User: The target is HapK, a bacterial REDY-like protein, and the binder is a nanobody.

Target sequence: MPKEIILYNLKDAVTDEEYQRYCADKKGPLIKSLPSCNDFTLVRITGSQKGEIPYAYVGIVDVTSIEDWKRDASSEPFQGFLKEWIPMVKDFHILMGSEVYGR

Starting design: QVQLQESGGGLVQAGGSLRLSCAASGRTSDIELIGWFRQAPGKEREFVATVFILLDIKVYADFVKGRFTLSRDNAKNMVYLQMNSLKPEDTAVYYCGANGPGGNLFTAEDYDYWGQGTQVTVSS

How does this design sit on the target?

Expert: The structures and binding effects here are all predictions, and may be mistaken. Numbering runs sequentially along each chain, with no antibody scheme.

In the binder's CDR2, F52, L54 and L55 cover a strand surface around the target's I94 and M96, while D56, I57 and K58 meet its helices. In CDR3, L105 and F106 rest on the target's I86 and K83, respectively. Framework residues D62 and K65 form salt bridges with the target's K83 and E76.

User: Take D to S at position 30 and N to D at 104. D30 has no steady contact, and N104 grazes the target's K11. Would you expect this to loosen the binder's hold?

Expert: No, it is predicted to tighten it. S30 makes no steady contact either, but D104 forms a salt bridge with K11. That charge pairing is the likelier cause, though neither substitution is tested alone. This mutant becomes the parent sequence, the base for further substitutions.

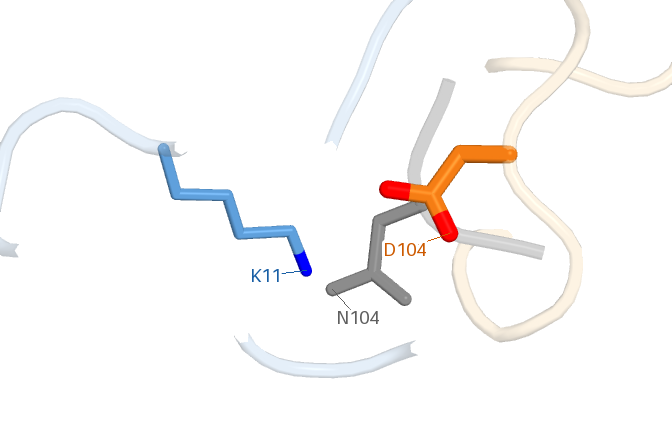
N to D at 104 beside the target's K11, with the old binder overlaid on the new pose: old side chain gray, new orange, target blue. In every panel, a dashed line is a polar contact in that particular model; the text goes by what most predictions agree on, which may be fewer bonds.

User: Does L to Q at 55, with P to F at 101 and F to Y at 106, hurt binding? L55 lies against the target's E4, I94 and M96, P101 against H93, and F106 against I86 and P87.

Expert: Yes, it badly hurts predicted binding, so the parent sequence stays. No reliable pose emerges. A polar glutamine may suit the greasy I94 and M96 poorly, but any of the substitutions could be responsible.

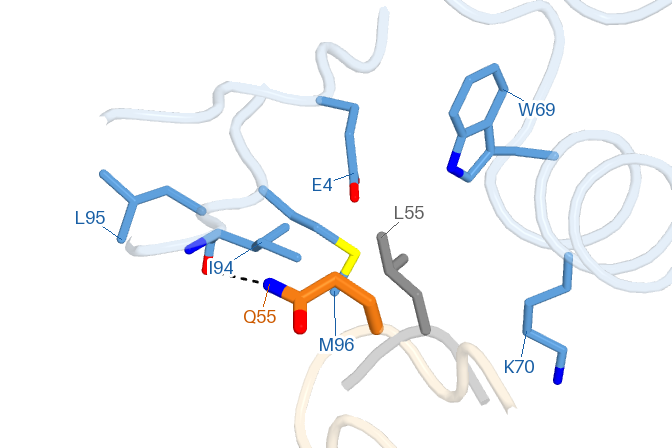
L to Q at 55, with the target's E4, W69, K70, I94, L95 and M96.

User: Say whether P to L at 101, G to L at 103 and D to E at 104 hurt or help. P101 contacts the target's H93, G103 brushes F92, and D104 pairs with K11.

Expert: They hurt predicted binding and are dropped. The binder's placement becomes uncertain. Replacing proline and glycine could reshape the loop, and the longer glutamate could misplace the charge.

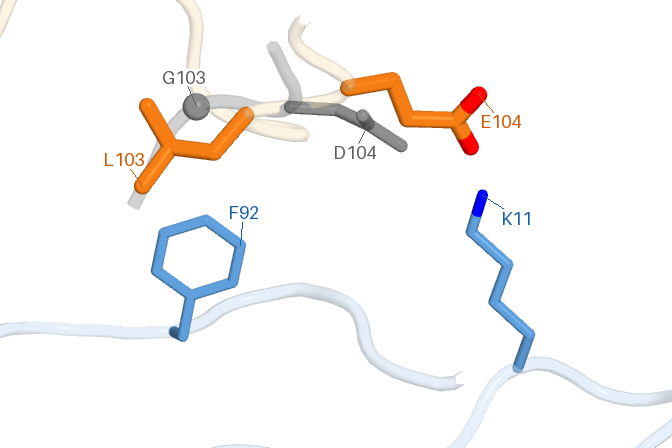
G to L at 103 and D to E at 104, near the target's K11 and F92.

User: Do G to A at 102, L to F at 105 and F to Y at 106 reduce binding? G102 skims the target's D91, L105 contacts I86, and F106 contacts I86 and P87.

Expert: No, predicted binding holds about level, and the parent sequence stays. A102 lies against the target's D91 and F92, with a backbone hydrogen bond to D91. F105 spans I86 and F92. Y106 keeps I86, and both it and the binder's G103 backbone hydrogen-bond to K11. These added contacts bring no clear gain.

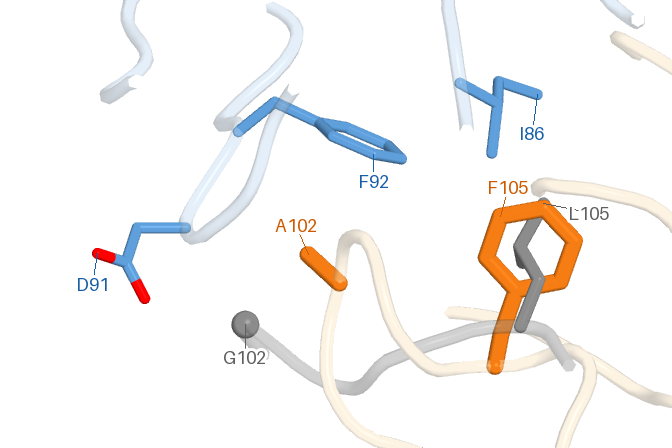
G to A at 102 and L to F at 105, with the target's I86, D91 and F92 and the old binder overlaid on the new pose.

User: What's the effect of L to I at 55, K to L at 58 and F to S at 106? L55 covers the target's E4, I94 and M96, K58 makes a backbone hydrogen bond to Q79, and F106 covers I86 and P87.

Expert: Negative, as predicted, so they are discarded. There is no dependable pose to inspect. Serine plausibly gives up hydrophobic cover over I86, though the other substitutions may contribute.

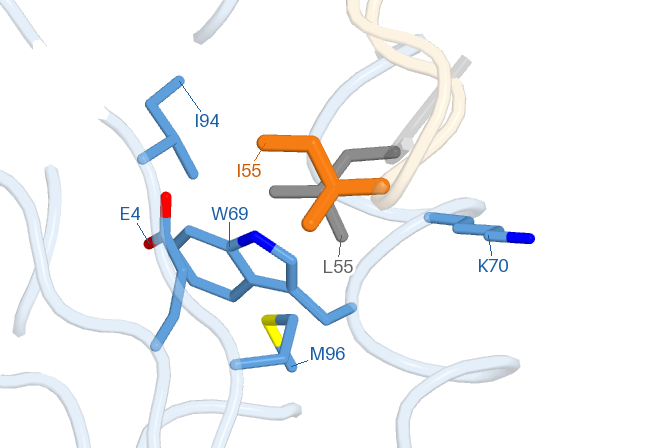
L to I at 55, with the target's E4, W69, K70, I94 and M96.

User: Would you expect G to I at 102 and L to G at 105 to loosen the hold? G102 grazes the target's D91, and L105 rests on I86.

Expert: Yes, the modelled hold loosens, and the parent sequence stays. The pose is unresolved. Isoleucine may crowd the loop, while glycine leaves no side chain to cover I86.

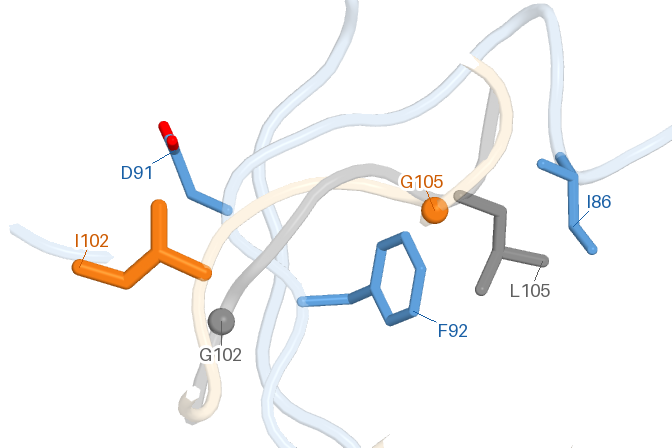
G to I at 102 and L to G at 105, overlaid on the earlier design's pose with the target's I86, D91 and F92.

User: Does F to L at 106 alone hurt binding? F106 sits on the target's I86 and P87.

Expert: No, it helps predicted binding and joins the parent sequence. L106 keeps I86, the binder's G103 gains a backbone-to-backbone hydrogen bond with the target's D91, and L105 reaches the target's F92. A smaller but still hydrophobic side chain may let the loop settle closer.

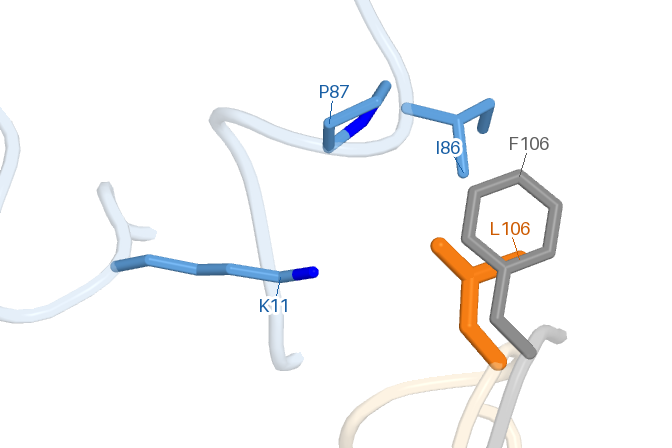
F to L at 106, with the target's K11, I86 and P87.

User: Say whether D to Y at 56 and L to E at 106 hurt or help. D56 brushes the target's K70, and L106 contacts I86.

Expert: They hurt predicted binding severely and are left out. Y56 only skims the target's S74 and E106 hardly reaches I86, although the binder's L55 and I57 pick up the target's W69 and F78. A carboxylate probably covers I86 poorly, but the tyrosine could share the blame.

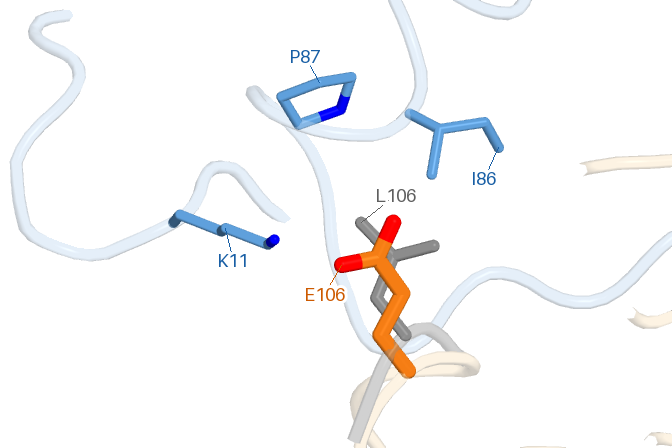
L to E at 106, with the target's K11, I86 and P87.

User: Do I to L at 31, T to N at 107 and Y to W at 111 reduce binding? None of the old residues steadily touches the target.

Expert: No, they increase predicted binding and enter the parent sequence. The new residues make no steady contact either, but the binder's L106 now reaches the target's P87. Any benefit is presumably indirect, perhaps through loop shape.

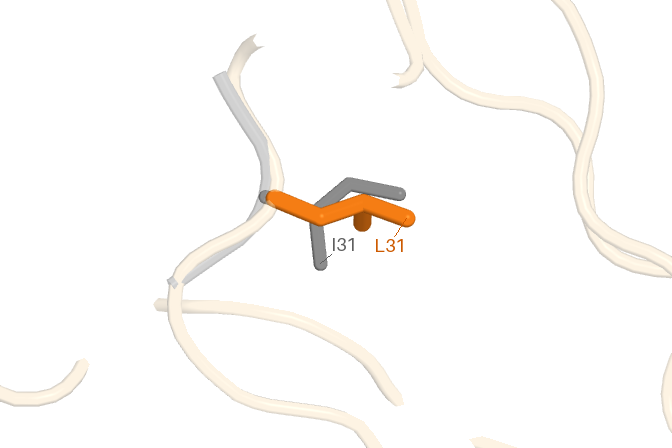
I to L at 31, with no target residue near enough to draw.

User: What's the effect of L to R at 106? L106 lies on the target's I86 and P87.

Expert: Negative in the prediction, so leucine stays. R106 keeps I86 but loses P87, while the binder's D62 gains a salt bridge with the target's K83. Arginine's long stem may partly replace leucine, with its charged tip ill suited to this nonpolar spot.

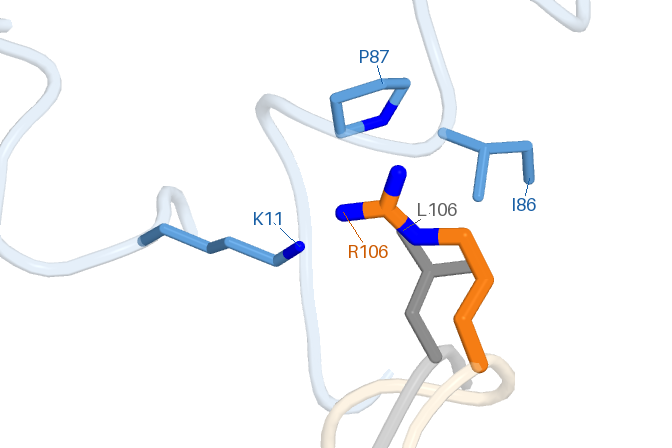
L to R at 106, with the target's K11, I86 and P87.

User: Would you expect L to E at 33, F to L at 52 and P to R at 101 to loosen the hold? L33 has no steady contact, F52 covers the target's F92 and I94, and P101 grazes D91 and F92.

Expert: No, the computed hold tightens, and this mutant becomes the parent sequence. L52 keeps only F92, E33 and R101 make no steady contact, and the binder's L55 gains the target's K70. These contacts don't explain the improvement or single out a substitution.

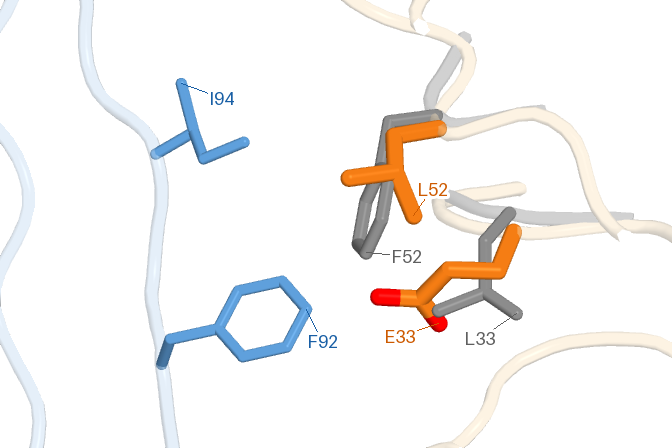
F to L at 52 and L to E at 33, with the target's F92 and I94.

User: Does G to A at 100 hurt binding? G100 has no steady target contact.

Expert: No, it is predicted to help, and the parent sequence takes it. A100 has no steady contact either, and the binder's L55 loses the target's K70. Alanine restricts the backbone more than glycine, so it may steady CDR3.

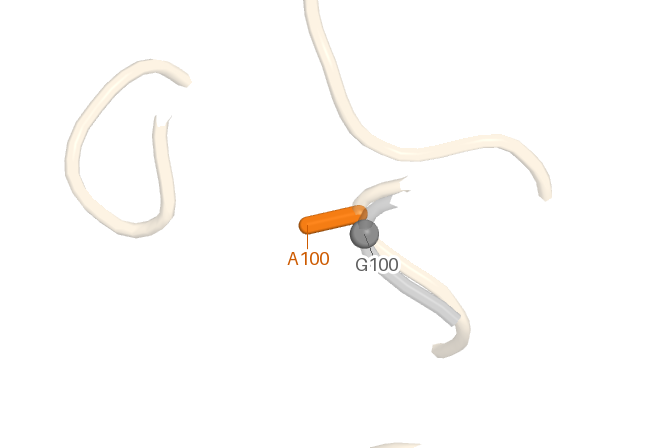
G to A at 100, with no target residue near enough to draw.

User: Say whether L to P at 52 and K to R at 58 hurt or help. L52 contacts the target's F92, and K58 makes its backbone hydrogen bond to Q79.

Expert: They greatly hurt predicted binding and are discarded. No trustworthy pose results. Proline distorting CDR2 is a plausible cause, though arginine isn't cleared.

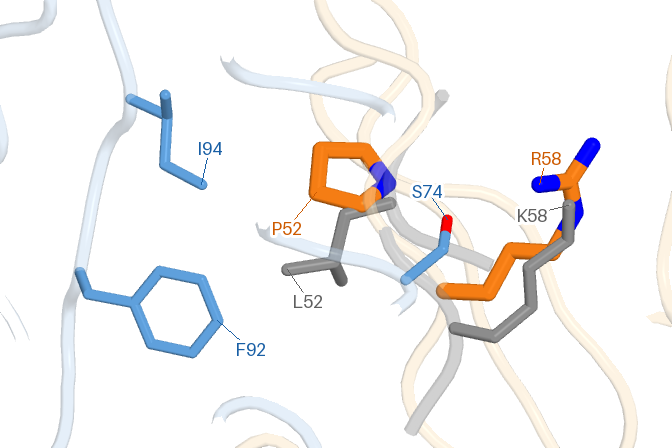
K to R at 58 and L to P at 52, with the target's S74, F92 and I94.

User: Do L to F at 52, G to S at 102 and L to V at 105 reduce binding? L52 contacts the target's F92, G102 skims D91, and L105 spans I86 and F92.

Expert: Yes, they reduce predicted binding, so the parent sequence stays. F52 covers the target's F92 and I94, S102 meets F92, and V105 keeps both partners. The binder's L55 and D104 also pack against the target's I66 and K11, respectively. The contacts leave the decline unexplained, though the shorter valine may fill its space less well.

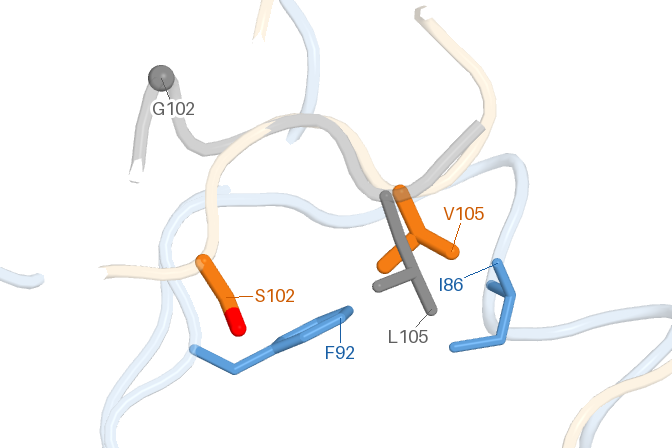
L to V at 105 and G to S at 102, with the target's I86 and F92.

User: What's the effect of L to D at 106? L106 rests on the target's I86 and P87.

Expert: Negative, and strongly so in the prediction, so leucine stays. D106 gives up that packing for a salt bridge with the target's K11. The binder's D104 loses its own bridge to K11, and G103 loses its hydrogen bond with the target's D91. The new acid seems to compete for the lysine and unsettle the loop.

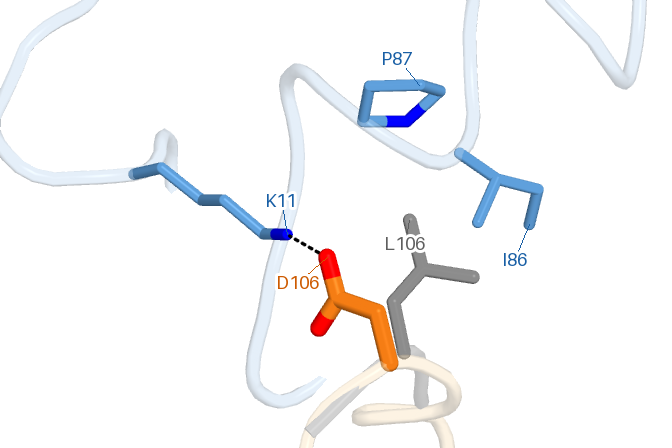
L to D at 106, with the target's K11, I86 and P87.

User: Would you expect L to N at 105 to loosen the hold? L105 spans the target's I86 and F92.

Expert: Yes, the modelled hold loosens sharply, and the parent sequence stays. N105 keeps only F92, and the binder's L106 loses the target's P87. Asparagine is near leucine in size, so its polarity is the likely problem.

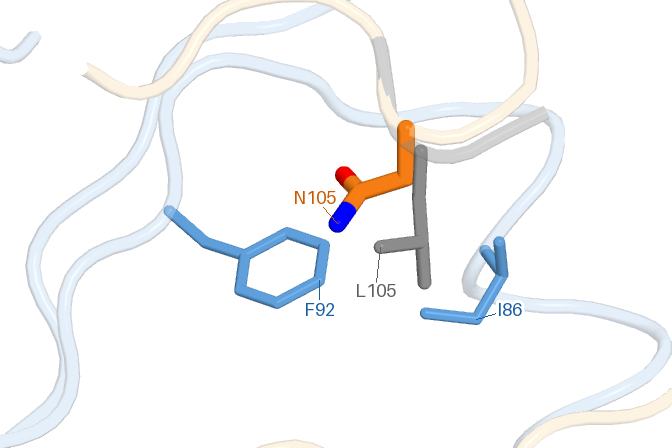
L to N at 105, with the target's I86 and F92.

User: Which design comes out best?

Expert: The parent sequence that gains A100, with a confidently modelled interface and far better predicted binding than the start. Its substitutions leave S30, L31, E33, L52, A100, R101, D104, L106, N107 and W111.

Final design: QVQLQESGGGLVQAGGSLRLSCAASGRTSSLEEIGWFRQAPGKEREFVATVLILLDIKVYADFVKGRFTLSRDNAKNMVYLQMNSLKPEDTAVYYCGANARGGDLLNAEDWDYWGQGTQVTVSS

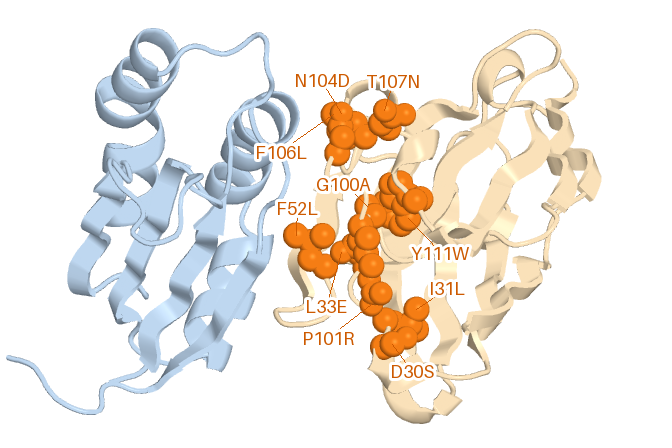
The final complex, target pale blue and binder pale orange, with side chains that differ from the start as orange spheres.

User: What does this target want from a binder?

Expert: The predictions favor hydrophobic cover in two areas. The binder's L54 and L55 lie over the target's I94 and M96, while L52, V59, L105 and L106 share the patch formed by I86, P87 and F92. Single substitutions give the firmest evidence: leucine at 106 beats phenylalanine, arginine and aspartate, and leucine at 105 beats asparagine.

Around that core, the favored design pairs D104 with the target's K11 and makes backbone hydrogen bonds from G103 to the target's D91 and from K58 to its Q79. Alanine beats glycine at 100 without a steady contact.

The predictions argue against polar or charged residues at 105 and charged ones at 106, especially an acid that competes for K11. Proline at 52, replacing L55, and bulky residues at 102 or 103 also look risky, though each appears only alongside other substitutions.